The target is the LexA repressor of Pseudomonadota, which keeps the bacterial SOS response switched off until DNA is damaged. The site is largely helical, with aromatic side chains among polar and charged ones, and the binder is a nanobody.

Target sequence: MTPRQEQVLAFVRRFKAENQMPPTRMEIAAHFGFRSPNAAEEHLRALAKKGHVFLKPNCARGIYVTGD

Starting nanobody: DVQLVESGGGSVQAGGSLRLSCAASGKTPSIFNMGWFRQAPGKEREGVAAGRVRLGSTYYADSVKGRFTVSLDNAENTVYLQMNSLKPEDTALYYCAAKDFFNLFLLLPDKYDYWGQGTQVTVSS

Predicted complex (target, then binder):
Amino acid sequence: MTPRQEQVLAFVRRFKAENQMPPTRMEIAAHFGFRSPNAAEEHLRALAKKGHVFLKPNCARGIYVTGD
Amino acid sequence: DVQLVESGGGSVQAGGSLRLSCAASGKTPSIFNMGWFRQAPGKEREGVAAGRVRLGSTYYADSVKGRFTVSLDNAENTVYLQMNSLKPEDTALYYCAAKDFFNLFLLLPDKYDYWGQGTQVTVSS
């Protein structure tokens, strides 16, 4: 994993712990200062390709950390 | 650490208006949520109005919707509460609160880490 991918994964975990549900792409983008939710989506797809998350289709909060 | 300083409390007659402000200092760039809570004598502290600093969304208790407006100034890390059409039941000690992470439960006091000392609002008939 790249350092940015590690930060995104850690944010997803902490957000879930604090709020009892995963973040949206917009919330990820707001946290990291990305210009749009699309940048958050790109990072999530990279994590999913590496097997770190499962992304449920058509679900705004459908981010599930593997091994959680 | 984050320090919160409230101002703007006071006494008004029913139907009047007040504007509260709360400035955050210290490690303020990490603040994600700010809000207003109140506690009347003999009652539990309750959420009044709150917002997400970076997302701009706002939430209100049913008892104040349409009368109170919360606004956020991201550049100054300041939250305001405009209170219009005040009623005697709005009399309480008003607290500013902040969270340095996302909080989806904006009106729950136990979800906030930083608190001001409170400013008294008194509404007479």
């Amino acid at each position: 994993m790249t350092p940015r991918q590690e930060q995104v994964l850690a944010f997803v975990r902490r957000f879930k712990a604090e709020n009892q549900m995963p973040p949206t792409r917009m919330e990820i983008a707001a946290h990291f200062g990305f210009r749009s939710p699309n940048a958050a989506e790109e990072h999530l797809r990279a994590l999913a390709k590496k097997g770190h998350v499962f992304l449920k289709p058509n679900c705004a909060r459908g981010i599930y950390v593997t091994g959680d | 650490d984050v320090q919160l300083v409230e101002s703007g409390g006071g006494s008004v007659q029913a139907g009047g208006s007040l504007r509260l402000s709360c400035a955050a200092s210290g490690k303020t760039p990490s603040i994600f949520n700010m809000g207003w809570f109140r506690q009347a004598p003999g009652k539990e502290r309750e959420g009044v109005a709150a917002g997400r600093v970076r997302l701009g969304s706002t939430y209100y208790a049913d008892s104040v919707k349409g009368r109170f407006t919360v606004s956020l100034d991201n550049a100054e890390n300041t939250v305001y509460l405009q209170m219009n059409s005040l009623k005697p039941e709005d009399t309480a000690l008003y607290y500013c609160a902040a969270k340095d992470f996302f909080n989806l439960f904006l009106l729950l006091p136990d979800k906030y880490d930083y608190w001001g000392q409170g400013t008294q609002v008194t509404v007479s008939s």

Every structure and binding outcome here is a prediction from a computed interface, not a measurement. Numbering runs sequentially along each chain, without an antibody scheme.

The target's helices supply F11, R14, F15, E18, N19, E27, A30, H31 and F32, and its loops add M21, G33 and R61. In the starting binder, CDR3 residues F101, F102, L104 and F105 cover the surface around target F15 and N19, and K99 pairs with target E18. From CDR2, R52 pairs with target E27 and L55 lies against target M26 and A30, while F32 of CDR1 meets target H31. Substitutions always refer to the binder, and each candidate is compared with the baseline, the best design so far.

The first candidate carries F32Y and F105S, and its predicted engagement of the target wanes. No reliable pose emerges. Serine is too small to cover target N19 as F105 does, though the hydroxyl added near target H31 could also matter.

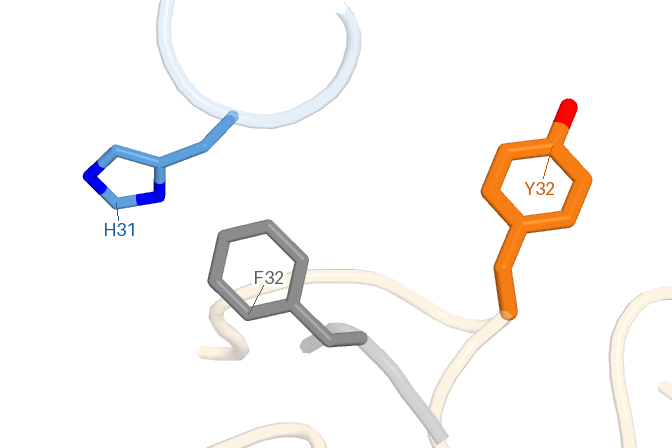
F32Y with target H31, the variant overlaid on the earlier pose, with the old side chain gray, the new one orange and target residues blue. Each close-up shows one of several predicted models, with close polar atoms joined by dashes; some don't hold up in repeat predictions, and the text doesn't count them.

If the binder receives F32Q and R54P, it is predicted to bind about as strongly. Binder F32 gives up its packing on target H31, and CDR2 position 54 its faint touch on target A30 and H31. Neither contact seems essential, and the baseline stays.

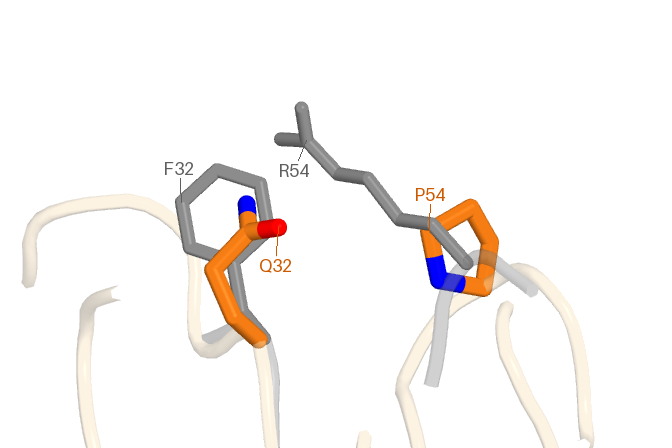
R54P and F32Q, with the old binder overlaid on the new pose and no target residue close enough to draw.

F32K with N103S likely makes a better binder than the baseline. K32 only grazes target H31, where the ring lay against it, and S103 brushes target N19 as asparagine did. These contacts do not explain the gain. Both substitutions are carried forward.

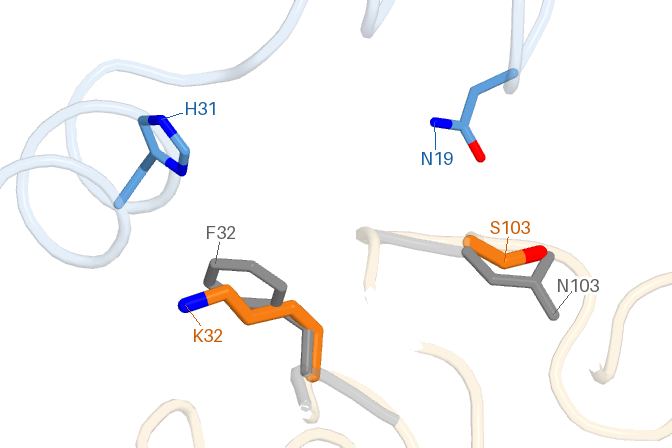
F32K and N103S with target N19 and H31.

Binding with L104K and F105M is predicted to worsen, and the pose becomes uncertain. L104 nestles against target F15, N19 and M21, with a backbone hydrogen bond to N19. Lysine plausibly suits this partly greasy spot poorly, while methionine removes the neighboring ring.

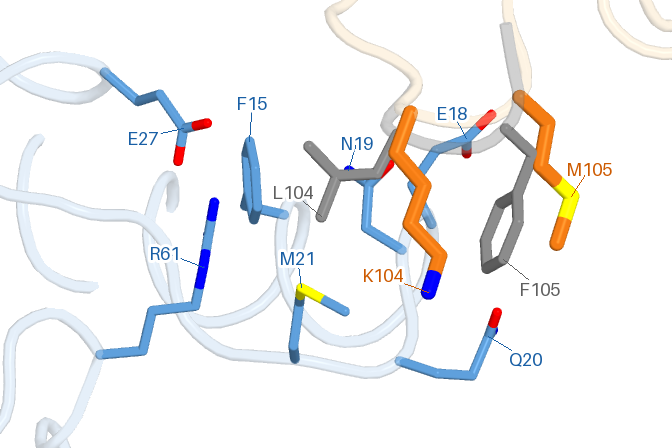
L104K and F105M with target residues including F15, N19 and M21.

There is reason to expect that R52L and F102Y make binding stronger. L52 abandons the salt bridge to target E27. Y102 retains the packing on target F11, F15 and H31 and the backbone bond to N19, and adds a hydrogen bond to H31, which its hydroxyl is suited to make. Binder K111 also gains a salt bridge to target E18. The credit cannot be divided, and both substitutions enter the baseline.

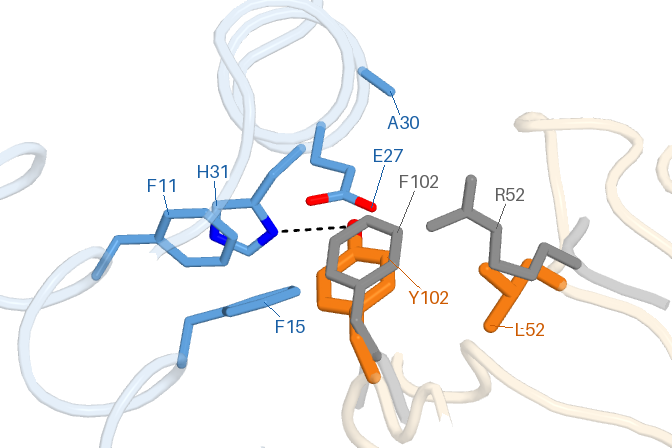
F102Y and R52L with target F11, F15, E27, A30 and H31.

With L55Q and K99I, the binder is expected to bind much less tightly. No dependable pose remains. Glutamine puts a polar group where leucine rests on target M26, E27 and A30, and isoleucine cannot replace lysine's salt bridge to target E18. Either loss could be responsible.

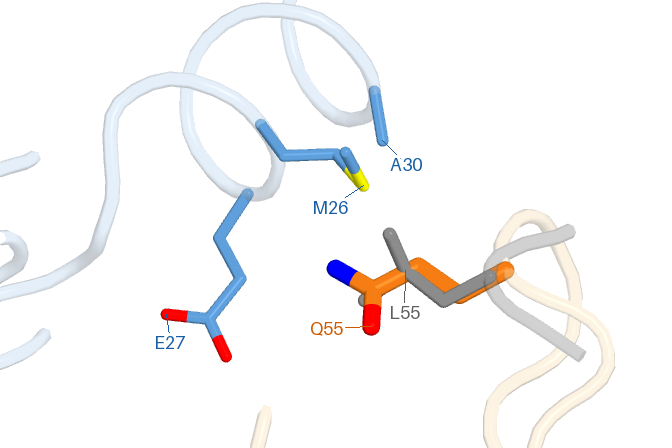
L55Q with target M26, E27 and A30.

For the K32Y, Y102F, F105R and L108R variant, predicted engagement falls sharply and the binder cannot be placed with confidence. Y102F removes the hydroxyl near target H31, and F105R trades the ring on target N19 for a charge. Binder K32 and L108 have little or no contact to lose, but no single cause can be identified.

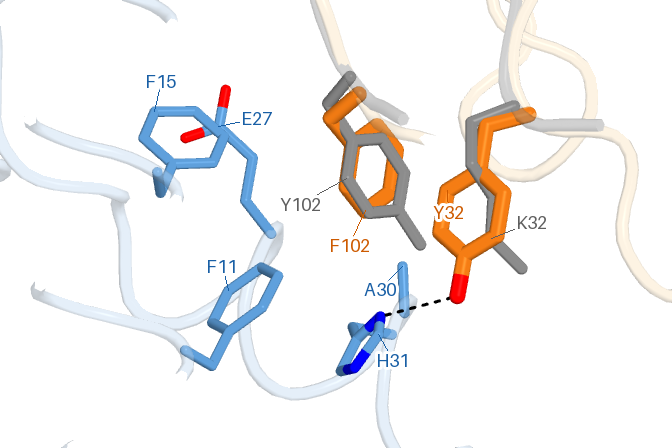
Y102F and K32Y with target F11, F15, E27, A30 and H31.

If F101M and Y102S are introduced, the binder is predicted to bind far less strongly. F101 spans target F11, R14, F15 and E18, and Y102 extends the cover to H31. Removing both rings probably strips the interface of its core, and the pose is left unresolved.

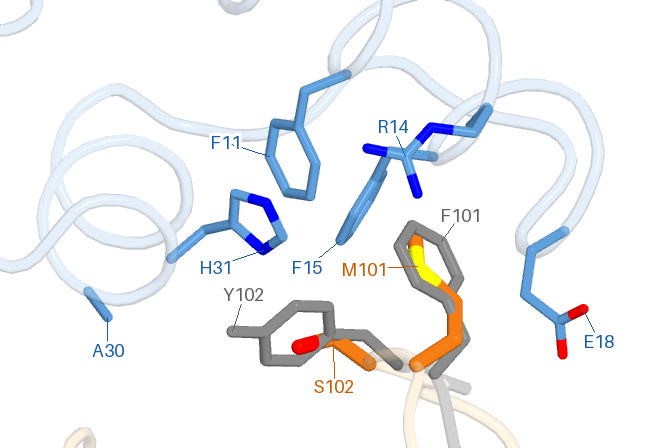
Y102S and F101M with target residues including F11, R14, F15 and H31.

Y102R with S103P likely gives a much poorer binder, without a trustworthy pose. Arginine brings a charge against the target's F11 and F15 rings. Proline replaces a serine that scarcely reaches the target, but may distort CDR3 between its backbone bonds to target N19.

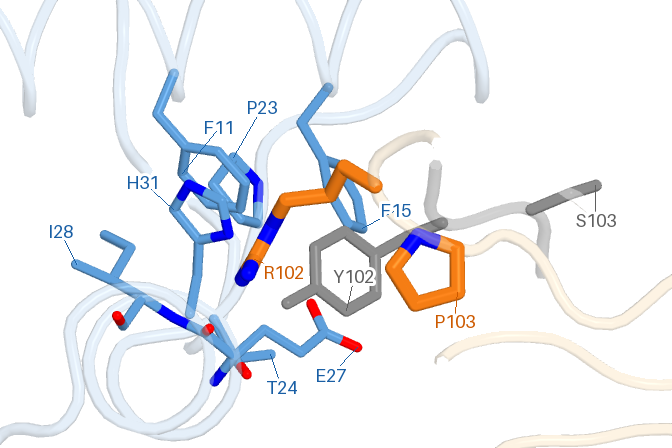
Y102R and S103P, overlaid on the earlier pose, with target residues including F11, F15 and H31.

Modelled binding with L55Y and L104Q worsens greatly, and no clear pose is found. Tyrosine may be too bulky for leucine's place beside target A30. Glutamine, though uncharged, is a polar partner for target F15 and M21.

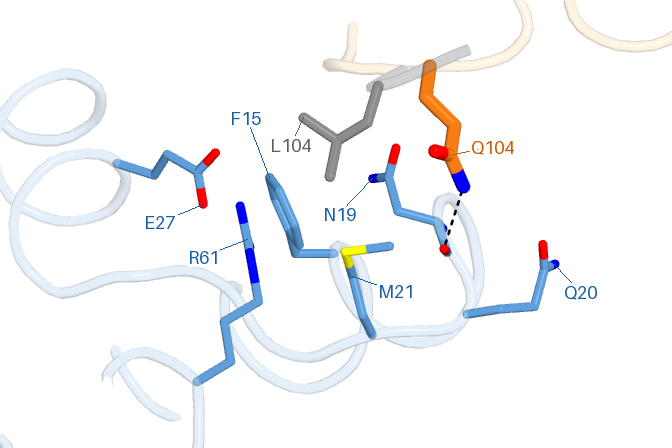
L104Q with target residues including F15, N19 and M21.

S57T and D110S can be expected to make binding stronger. Neither position, in CDR2 and CDR3 respectively, holds a steady contact before or after. Binder R54 gains a hydrogen bond to the backbone of target A30, while Y102 loses its packing on target F11 and its bond to H31. The benefit may be indirect, and both substitutions are kept.

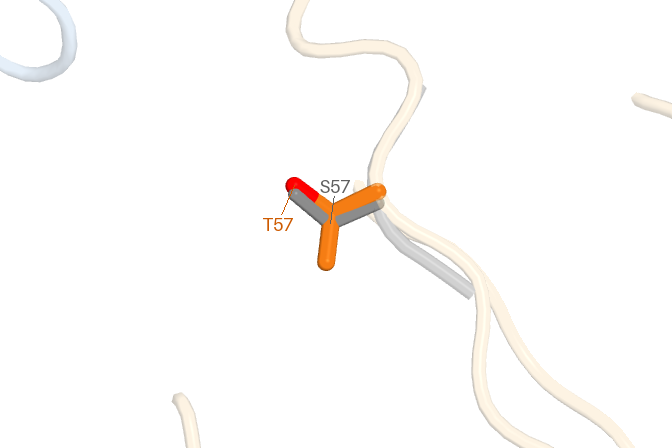
S57T, with no target residue close enough to draw.

With R54T, L55M, F101M and L104F, binding is expected to be far weaker. T54 loses the bond to target A30, M55 loses target M26, F104 loses target M21, and F105 slips off target N19. M101 reaches the same residues as phenylalanine, but a flexible chain may fill that space less well than a ring.

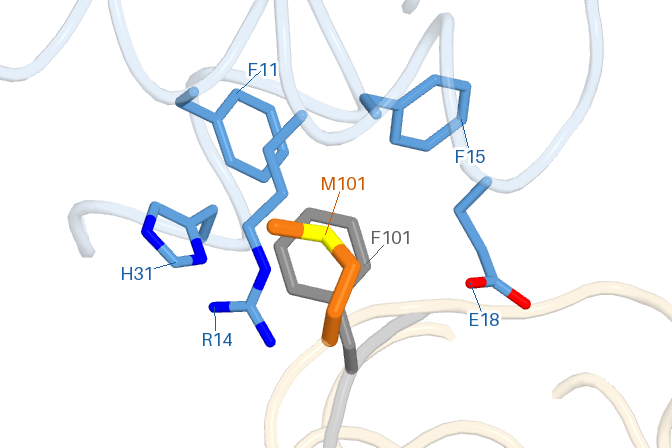
F101M with target F11, R14, F15, E18 and H31.

Predicted engagement by the Y102F and F105P variant drops steeply. F102 keeps tyrosine's contacts and adds target F11. P105, however, leaves target N19, and neighboring L104 stops packing on target F15 and N19. This suggests that proline disturbs the loop, although its effect is not isolated.

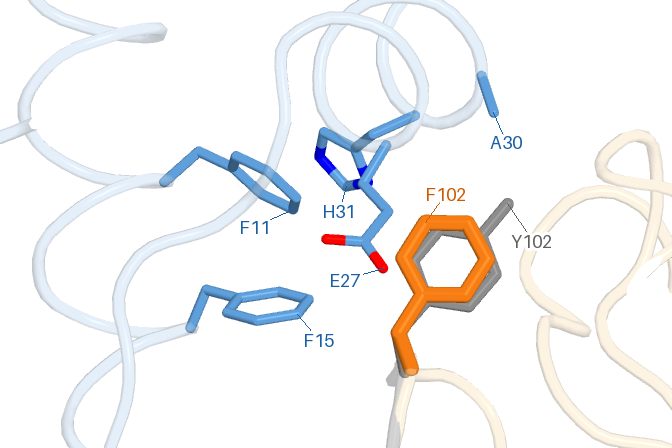
Y102F with target F11, F15, E27, A30 and H31.

If the binder takes N33T and P109A, it is predicted to bind more strongly. These CDR1 and CDR3 positions stay clear of the target, yet Y102 recovers its packing on target F11 and its hydrogen bond to H31. The loops may settle more favorably, and this candidate becomes the baseline.

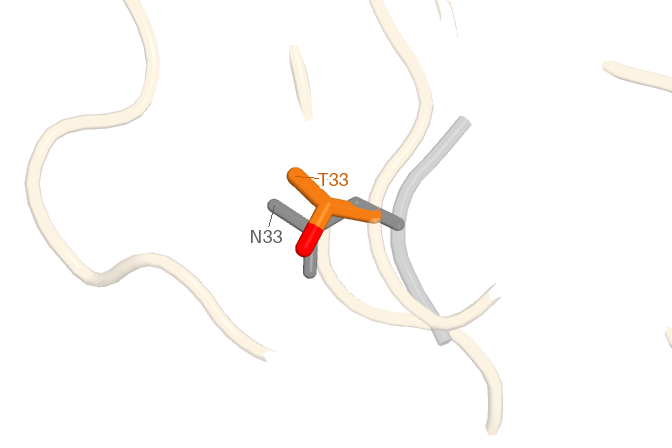
N33T, with no target residue near enough to show.

V53I with L108R is likely on par with the baseline. Neither position makes a lasting contact. Binder R54 gains a bond to the backbone of target H31 while L55 loses target M26, changes that may offset each other. Neither substitution is adopted here.

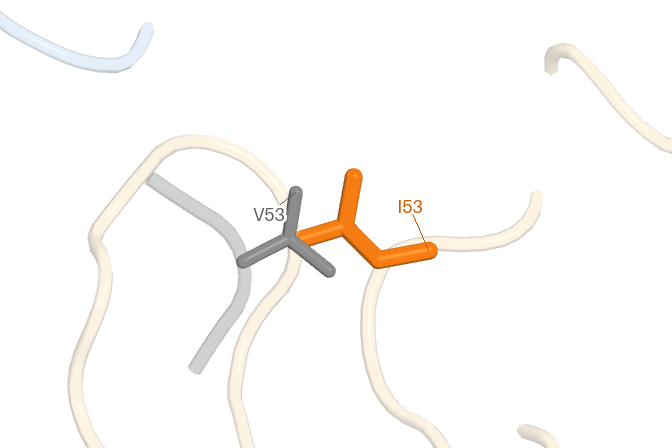
V53I, with no target residue within drawing range.

Binding with R54H and Y102N is predicted to worsen markedly, leaving the pose in doubt. R54 only skims target A30 in this baseline, so the likelier cause is asparagine, too short and polar to bridge target F11, F15 and H31.

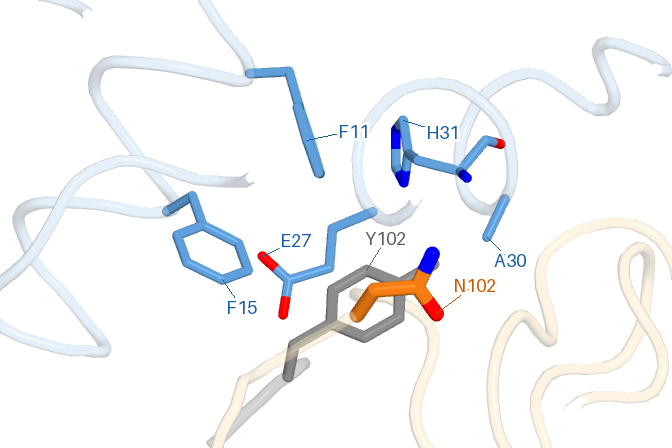
Y102N with target F11, F15, E27, A30 and H31.

There are grounds to expect that K99H, L106A, L108R and Y112M make binding stronger. H99 still lies against target E18, exchanging the salt bridge for a hydrogen bond, while the other substituted positions stay off the target. Binder K111 loses its bonds to E18 and L55 loses target M26, so the contacts do not account for the gain. All four are carried forward.

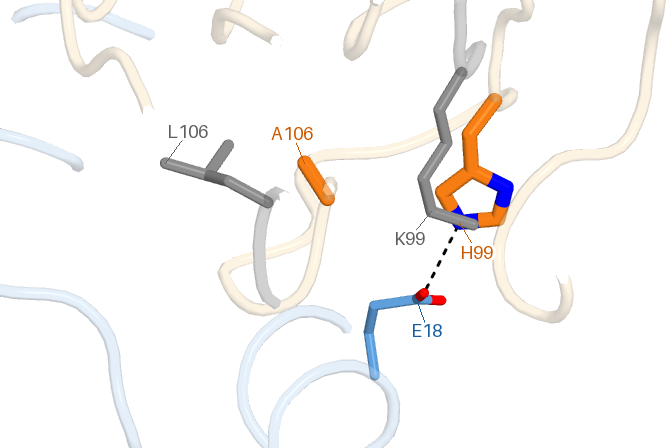
K99H and L106A with target E18.

With L104E and K111S, the binder is expected to bind much less tightly, and its placement is unreliable. K111 by now hardly reaches target E18. Suspicion therefore falls on glutamate, which sets a charge against target F15 and M21, not far from the target's acidic E27.

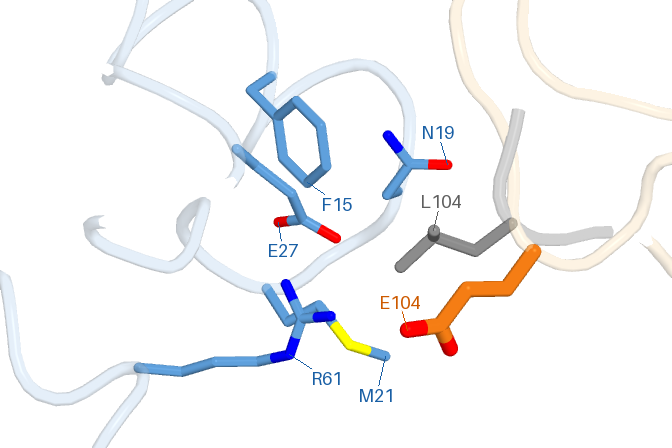
L104E, overlaid on the earlier pose, with target F15, N19, M21, E27 and R61.

Engagement by the Y102Q and F105W variant is predicted to wane considerably. Q102 bonds to the backbone of target E27 but loses target F11 and H31. W105 touches target M21 and forms hydrogen bonds to target Q20 and the N19 backbone, while H99 stops packing on target E18. The new polar contacts apparently cannot repay the lost packing.

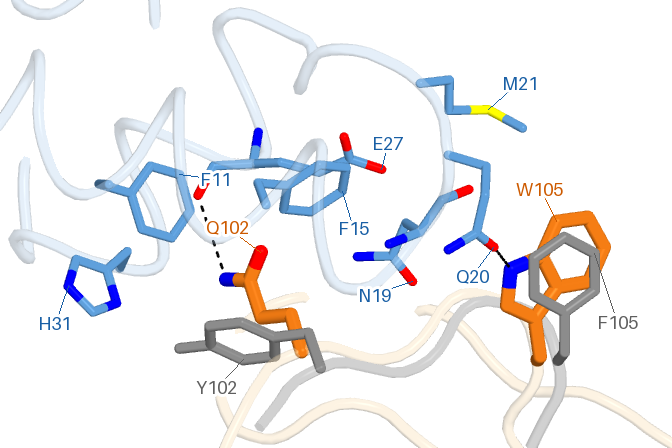
Y102Q and F105W with target residues including F11, F15, N19, Q20 and H31.

The best design is the candidate that introduces K99H, L106A, L108R and Y112M, and it inherits F32K, N33T, R52L, S57T, F102Y, N103S, P109A and D110S. It has a confidently modelled interface and is predicted to bind far better than the start.

Final nanobody: DVQLVESGGGSVQAGGSLRLSCAASGKTPSIKTMGWFRQAPGKEREGVAAGLVRLGTTYYADSVKGRFTVSLDNAENTVYLQMNSLKPEDTALYYCAAHDFYSLFALRASKMDYWGQGTQVTVSS

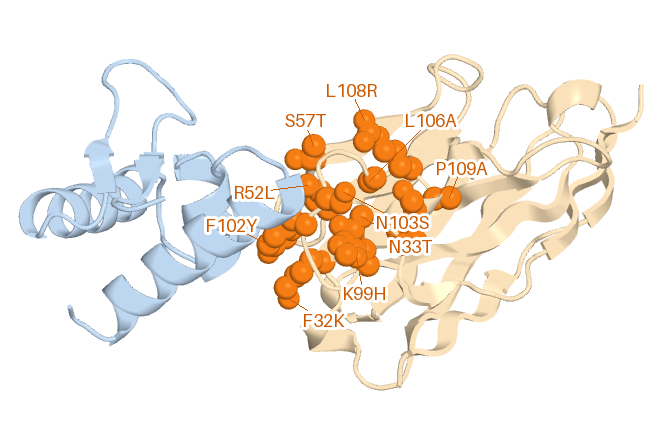
The final complex, with the target pale blue, the binder pale orange and side chains that differ from the start as orange spheres.

The predictions favor a binder whose CDR3 covers the target's aromatic patch. They favor phenylalanine at 101 over target F11, R14, F15 and E18, and tyrosine at 102, packing on target F11 and F15 and hydrogen bonding to H31. Leucine at 104 fits against target F15 and M21, phenylalanine at 105 covers target N19, and the backbones of 102 and 104 bond to N19. Around this core, the preferred arrangement has a hydrogen bond donor such as histidine at 99 for target E18, leucine at 55 against target E27 and A30, and, less critically, arginine at 54 reaching the A30 backbone.

The target's E27 does not appear to need a salt bridge, and positions off the interface offer room for improvement. Since substitutions always come in groups, the warnings are inferences: the predictions disfavor small, strongly polar or charged replacements in the CDR3 core, proline within that stretch, and exchanging its rings or the leucines at 55 and 104 even for other hydrophobic shapes.